# Changing a minibinder against arsenate reductase

The target is arsenate reductase from Pseudomonadota.

Target sequence: MSVTIYHNPRCSKSRETLALLESNNVQPSVVEYLKTPLNEQQISTLISQLGFTSARELMRTKEDIYKELELKNEQNEDKLIAAMAANPKLIERPIVENNGKAALGRPPENVLSVL

Starting binder sequence: NRRLTGMELKRIFEGLMEMVRERVRRNPDADEDDLQDLFSAMFDAILEVEDPDLKRELRREFIAFKRRVLNQ

The predicted pose of the binder on its target:
Amino acid sequence: MSVTIYHNPRCSKSRETLALLESNNVQPSVVEYLKTPLNEQQISTLISQLGFTSARELMRTKEDIYKELELKNEQNEDKLIAAMAANPKLIERPIVENNGKAALGRPPENVLSVL
Amino acid sequence: NRRLTGMELKRIFEGLMEMVRERVRRNPDADEDDLQDLFSAMFDAILEVEDPDLKRELRREFIAFKRRVLNQ
């Protein structure tokens, strides 16, 4: 079993989700994406695995950088993905991936669906 | 409603900053998600400032404030 959590330890939902995985006897690979940023291909793959139809569904639209870059008006999906690769704070978290399926831990129990 | 002056926007920014401080005082474990609505409103106030010198000053203060609050 190769479960990965894209984790921000300063985020309560991210910590709760990690604890939930551990309570289900899952020891995930932990990726701190703010320290080891995801590239555009990794982000694109996660969007697909989450079942999203737009990169915007993965974005934290209240972030100052989202507003500064005027991403609300951006219609090019590749530019949205590039923005997340360049500015990892834009990426919603946590994300749990298992066997090509992913879920956001919002609420944390959503991730049980991919186990 | 009329457009807000730079000084009115600065007062709004400072009031929001105090609201962040109060929320953290009431919940010392508050994380970025718990504060995001207030940070977002602070940044909206900055974006509305027309005077580029004041905008730059408030932006610098905002960055420093967020770092202190989030211990980054």

All structures and binding outcomes here are computed predictions, not laboratory measurements.

## Variant 1: R59->K

What happens when lysine replaces R59 in the binder's helix 3?

Result: Predicted binding is improved, and this variant becomes the incumbent. Both arginine and lysine form a salt bridge with target E68, so the contacts alone do not explain the gain.

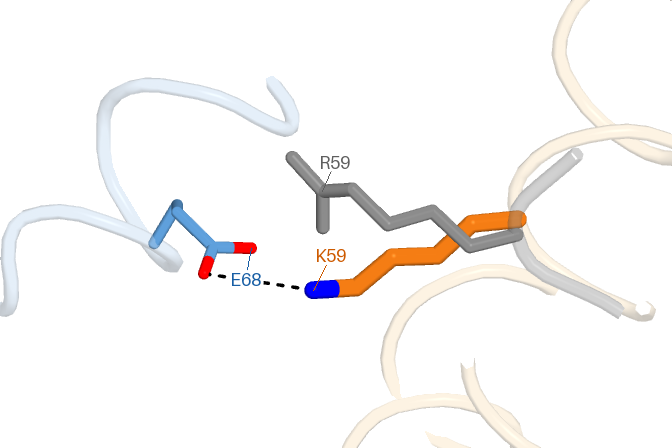
R59->K beside target E68, with the old side chain gray, the new one orange and the target blue. Each close-up shows one of several predicted models, with close polar atoms joined by dashes; the text counts only contacts that most of the models share.

## Variant 2: L47->D

How does the binder fare with aspartate for L47 in helix 2?

Result: The change is predicted to destabilize the complex greatly. L47 rests against target K67, whereas the variant cannot be placed reliably. Although aspartate could in principle pair with lysine, this position may need a nonpolar side chain.

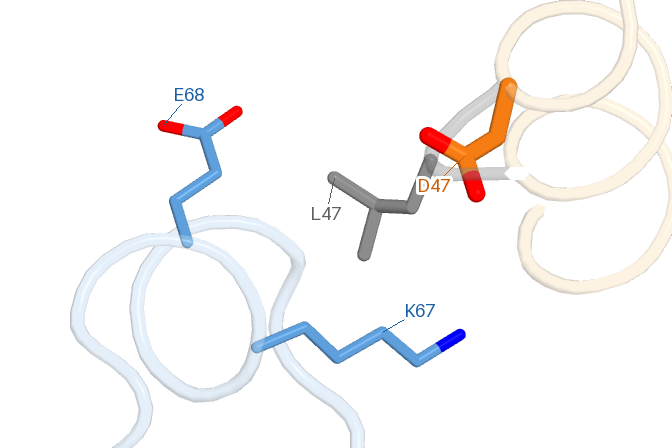
L47->D with target K67 and E68.

## Variant 3: F43->L

What follows when F43, in the binder's helix 2, becomes leucine?

Result: Predicted binding is sharply reduced. F43 lies against target D64 and K67, and with leucine no dependable binding mode emerges. Leucine is also hydrophobic, which suggests that the ring's size or flat shape matters.

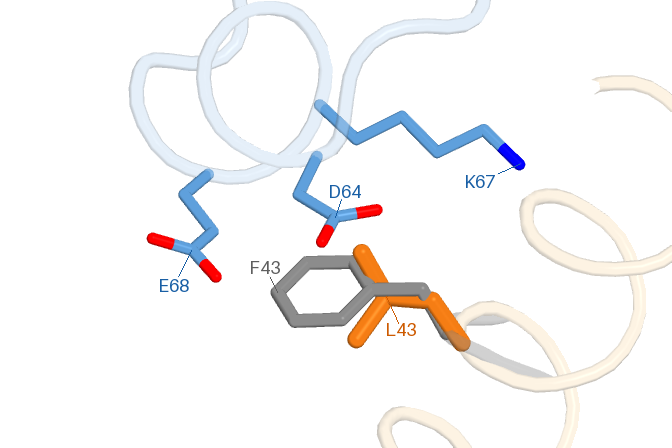
F43->L with target D64, K67 and E68.

## Variant 4: S40->T and F43->Y

What is the effect of adding a methyl group at binder position 40 and a hydroxyl at 43, both in helix 2?

Result: The pair is computed to be highly unfavorable. In the incumbent, S40 hydrogen-bonds to target K67 while F43 presses on target D64 and K67. The variant's placement is uncertain, and this comparison cannot separate the two changes.

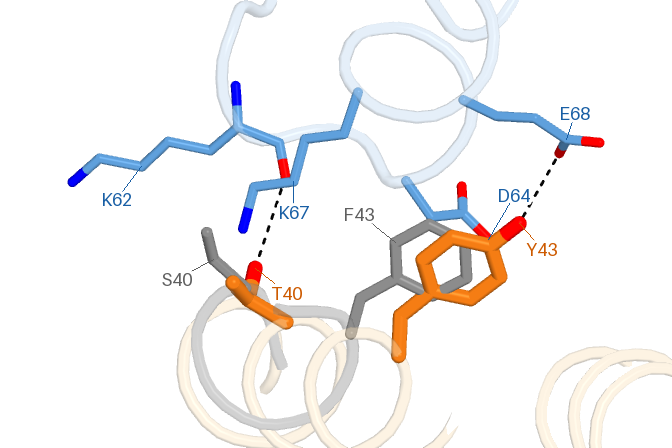
S40->T and F43->Y with target K62, D64, K67 and E68.

## Variant 5: Q36->H and F43->L

How does histidine at 36 combine with leucine at 43 along the binder's helix 2?

Result: Predicted binding is greatly reduced. Q36 ordinarily leans on target K62, and F43 on target D64 and K67, but the new interface is unresolved. F43->L alone causes a large loss, so little can be learned about histidine.

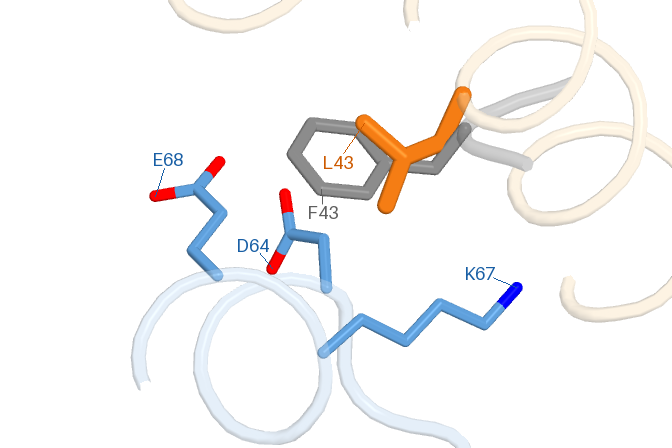
F43->L with target D64, K67 and E68.

## Variant 6: F43->Y

What does tyrosine at binder position 43 do by itself?

Result: Predicted binding is essentially unchanged, and the incumbent keeps F43. Tyrosine preserves the ring's packing against target D64 and K67 and adds a hydrogen bond to target E68, with no evident benefit. This points to S40->T, alone or combined with tyrosine, as the problem in variant 4. Threonine's branch may crowd target K67.

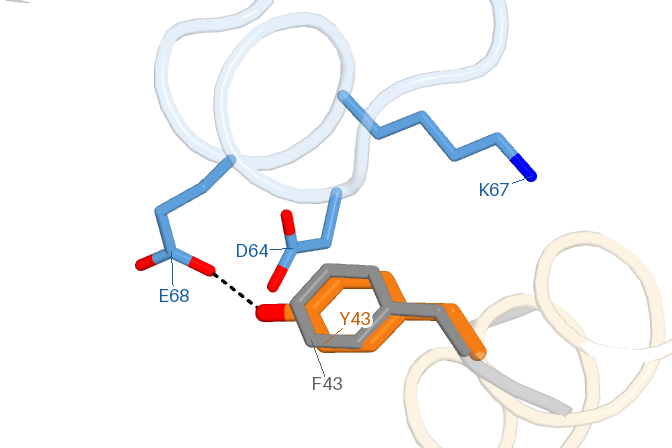
F43->Y with target D64, K67 and E68.

## Variant 7: E32->R and F62->I

What if the binder takes arginine at 32 in helix 2 and isoleucine at 62 in helix 3?

Result: Together they are predicted to destabilize the complex severely. E32 sits near the like-charged target E63, and F62 lies against target D64. Reversing the charge might relieve repulsion, yet the variant has no trustworthy docked structure. Either change could be responsible.

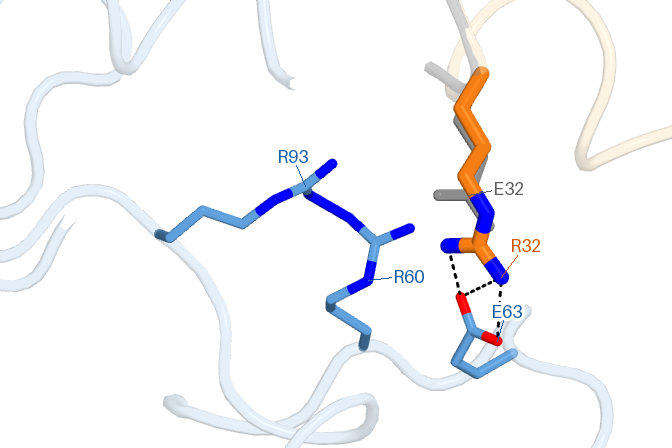
E32->R with target R60, E63 and R93.

## Variant 8: S40->E and F43->D

How do acidic residues fare at positions 40 and 43 of the binder's helix 2?

Result: They are computed to be very unfavorable. The changes remove the hydroxyl that bonds to target K67 and the ring that covers target D64 and K67, leaving the binder's position in doubt. The nearby target acids D64 and E68 may repel the new carboxylates.

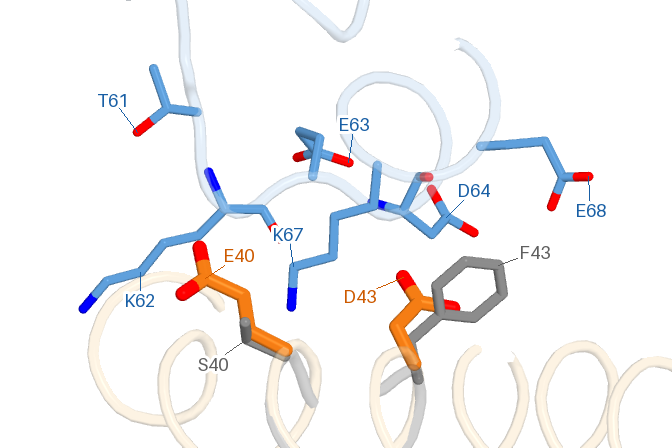
S40->E and F43->D, laid onto the incumbent's pose, with target K62, E63, D64, K67 and E68.

## Variant 9: D33->E

What comes of lengthening D33, in the binder's helix 2, by one methylene group?

Result: Predicted binding is reduced by a wide margin. D33 forms salt bridges with target R60, R93 and R106. Glutamate keeps the charge but yields no convincing complex, suggesting that this arginine cluster needs a precisely placed carboxylate.

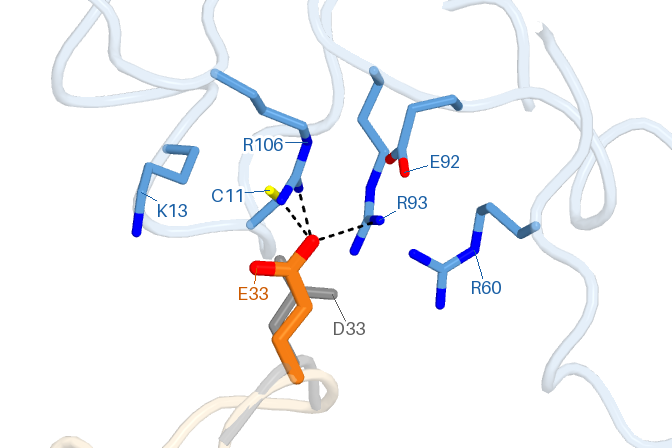
D33->E with target residues including R60, R93 and R106.

## Variant 10: Q36->M

How does the binder respond to methionine in place of Q36 in helix 2?

Result: The change is predicted to stabilize the complex, and it joins K59 in the new incumbent. Both side chains rest against target K62. Flexible, nonpolar methionine plausibly suits that lysine's hydrocarbon stem better than a polar amide does.

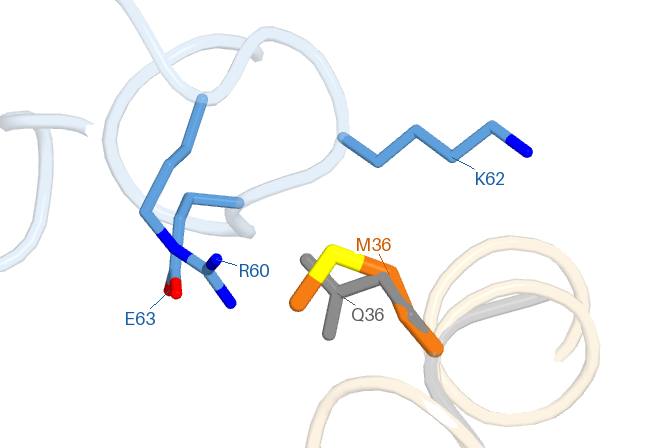
Q36->M with target R60, K62 and E63.

## Variant 11: D31->T and L70->N

What happens with threonine at binder loop position 31 and asparagine at 70 in helix 3?

Result: Predicted binding is much reduced. D31 hydrogen-bonds to the backbone and side chain of target S12, and the L70 backbone bonds to target R10. The variant's contacts cannot be assigned with confidence. Losing the carboxylate at 31 may be costly, but neither change is tested alone.

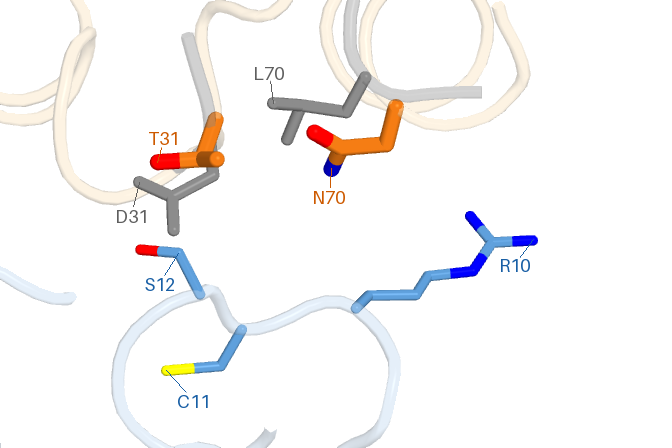
D31->T and L70->N with target R10, C11 and S12.

## Variant 12: L47->F

What does an aromatic ring do at position 47 of the binder's helix 2?

Result: It is computed to be strongly unfavorable. Leucine touches target K67, while phenylalanine makes no consistent contact with the target. Taken with L47->D, this suggests that leucine's shape matters as well as its nonpolar character.

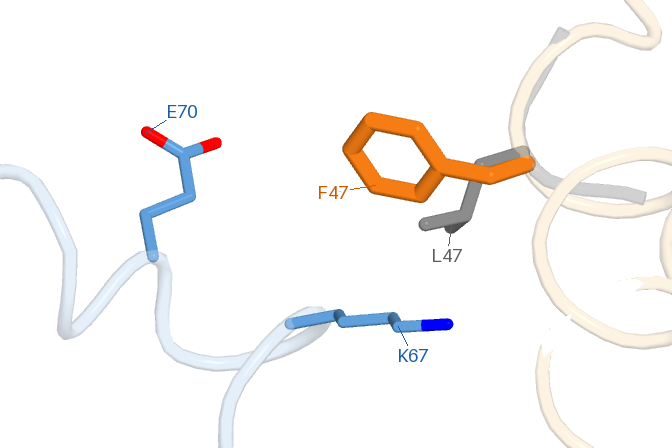
L47->F with target K67 and E70.

## Variant 13: F43->K

How does lysine perform in place of the binder's F43?

Result: A large reduction in binding is predicted. Without the ring against target D64 and K67, the binder finds no well-defined position. Lysine probably lacks the broad packing surface needed, and it may repel target K67.

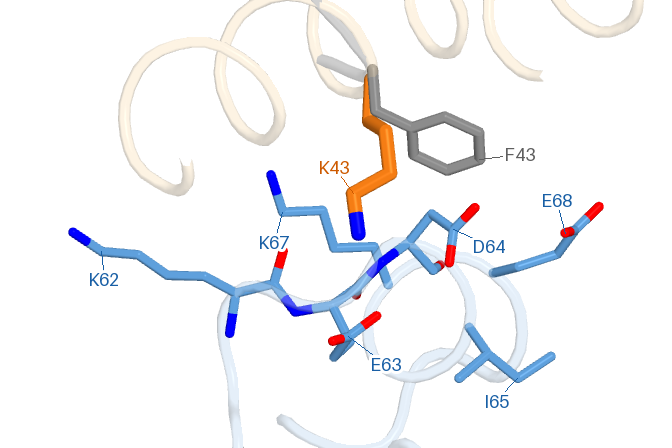
F43->K, laid onto the incumbent's pose, with target residues including D64, K67 and E68.

## Variant 14: N71->G and Q72->E

What follows from glycine at the end of the binder's helix 3 and glutamate in its tail?

Result: Predicted binding stays about level, so neither change is kept. N71 hydrogen-bonds to target R10, and glycine does so through its backbone. Q72 has no lasting contact, whereas E72 settles against the same arginine. This end of the binder appears tolerant.

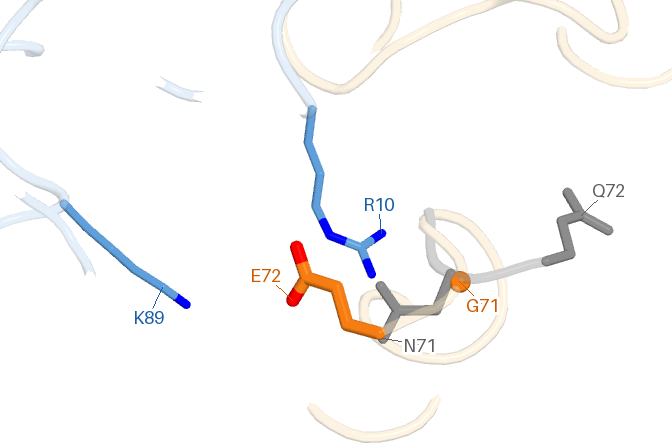
N71->G and Q72->E with target R10 and K89.

## Variant 15: E61->R and F62->H

What is the effect of arginine at 61 and histidine at 62 in the binder's helix 3?

Result: Predicted binding is greatly improved, and both changes enter the incumbent. F62 only grazes target D64, while histidine hydrogen-bonds to it, plausibly a better match for a carboxylate. Neither residue at 61 contacts the target consistently, but arginine could act through overall charge or helix stability, so the credit belongs to the pair.

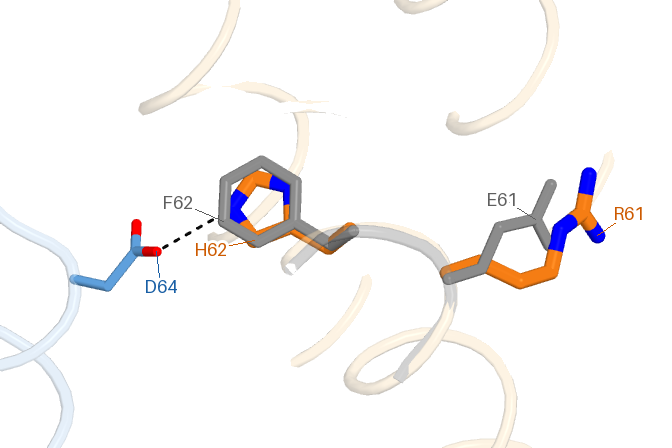
E61->R and F62->H with target D64.

## Variant 16: F43->R

How does arginine fare at binder position 43?

Result: It is predicted to destabilize the complex markedly. F43 now sits against target D64, K67 and E68, while the arginine variant docks ambiguously. Even with acids nearby, a charged group seems a poor substitute for the neutral ring.

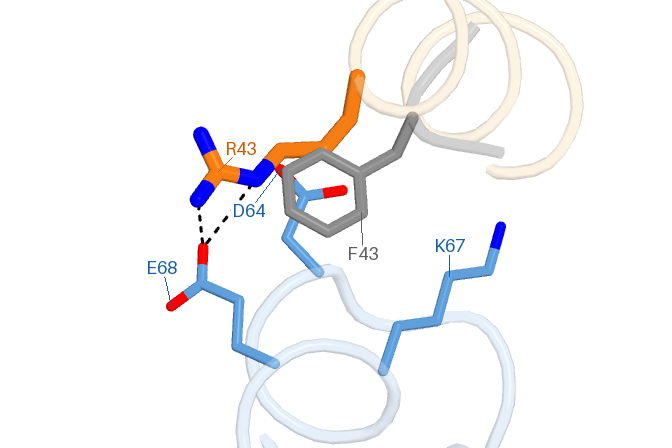
F43->R with target D64, K67 and E68.

## Variant 17: E32->Y and K66->D

What if the binder carries tyrosine at 32 in helix 2 and aspartate at 66 in helix 3?

Result: The combination is computed to be very unfavorable. It removes the like charge near target E63, but also the lysine that forms a salt bridge with target D64, and no reliable arrangement results. Repulsion between binder D66 and target D64 is a likely cause, though tyrosine may contribute.

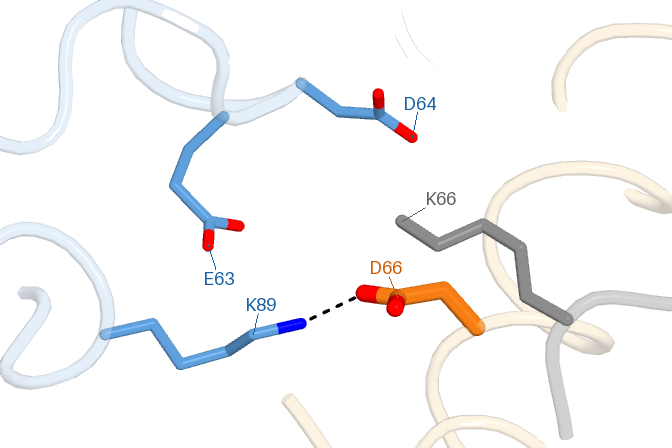
K66->D with target E63, D64 and K89.

## Variant 18: E32->K and F43->R

What do positive charges at both 32 and 43 do in the binder's helix 2?

Result: Predicted binding is steeply reduced. Lysine might attract target E63, but the ring against target D64, K67 and E68 is gone and the binding geometry is unclear. F43->R alone is enough for a large loss, which obscures any effect of E32->K.

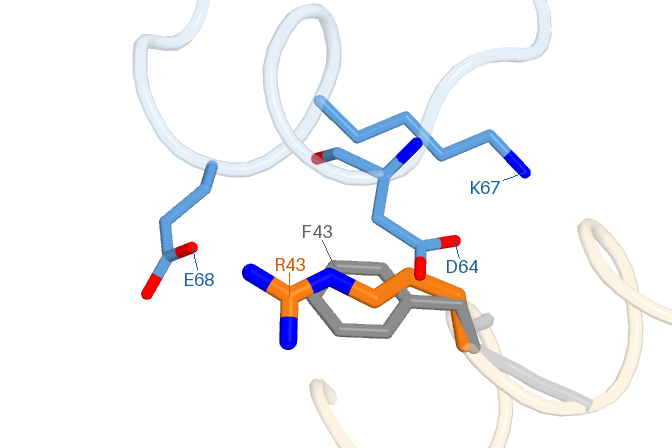
F43->R, laid onto the incumbent's pose, with target D64, K67 and E68.

## Variant 19: D31->E and F43->I

How does glutamate at binder loop position 31 combine with isoleucine at 43 in helix 2?

Result: Predicted binding is reduced, and the incumbent stands. E31 keeps the hydrogen bonds to target S12, packs against it and adds a salt bridge with target R15. Binder M36 and D44 gain packing against target E63 and K67, respectively. I43 still touches target D64 and K67 but misses target E68, which also loses its salt bridge with binder K59. These losses may outweigh the gains, though neither change is isolated.

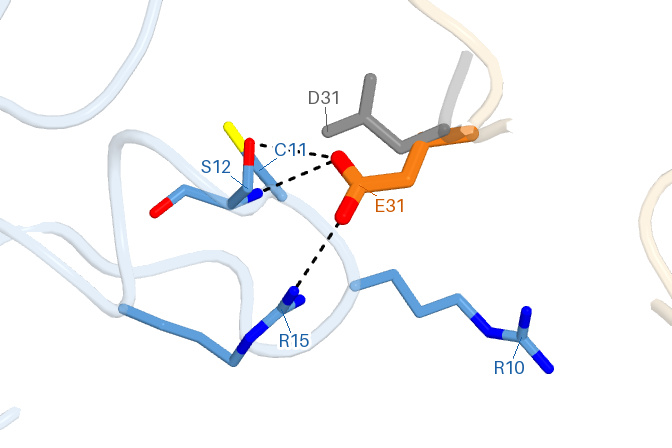
D31->E with target R10, C11, S12 and R15.

## The final design: Q36->M, R59->K, E61->R and F62->H

Variant 15 is the best overall, with a confidently modelled interface and predicted binding greatly improved over the start.

Final sequence: NRRLTGMELKRIFEGLMEMVRERVRRNPDADEDDLMDLFSAMFDAILEVEDPDLKRELKRRHIAFKRRVLNQ

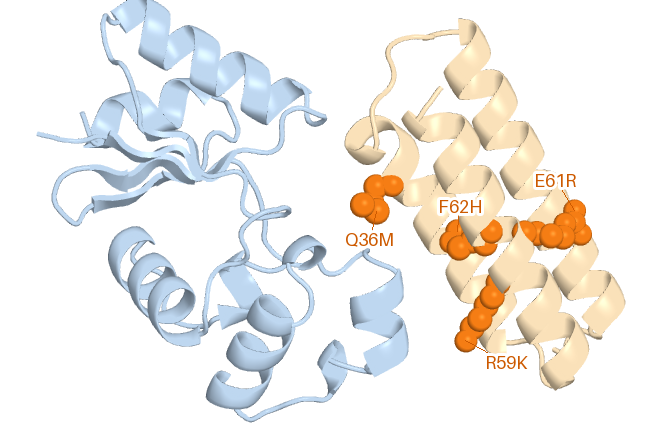
The final complex, with the target pale blue, the binder pale orange and the side chains that differ from the start as orange spheres.

## What this target wants from a binder

The predictions favor a short acid at binder position 33, facing target R60, R93 and R106, and a neutral aromatic ring at 43, lying across target D64, K67 and E68. Phenylalanine and tyrosine serve about equally there. They also favor methionine at 36 against target K62, lysine at 59 opposite target E68, and histidine at 62 bonding to target D64, tested only alongside arginine at 61.

The best model keeps binder D31 bonded to target S12, binder S40 and D44 to target K67, and binder K66 to target D64, although none of these is changed alone. Leucine is preferred at 47 over aspartate or phenylalanine, even though it is not among the final contacts.

The predictions argue against lengthening D33, putting leucine or a charged residue at 43 and, less directly, placing threonine at 40 or an acid at 66. Replacing binder E32 to relieve its like-charge pairing with target E63 remains unproven, because every such variant also alters another interface residue.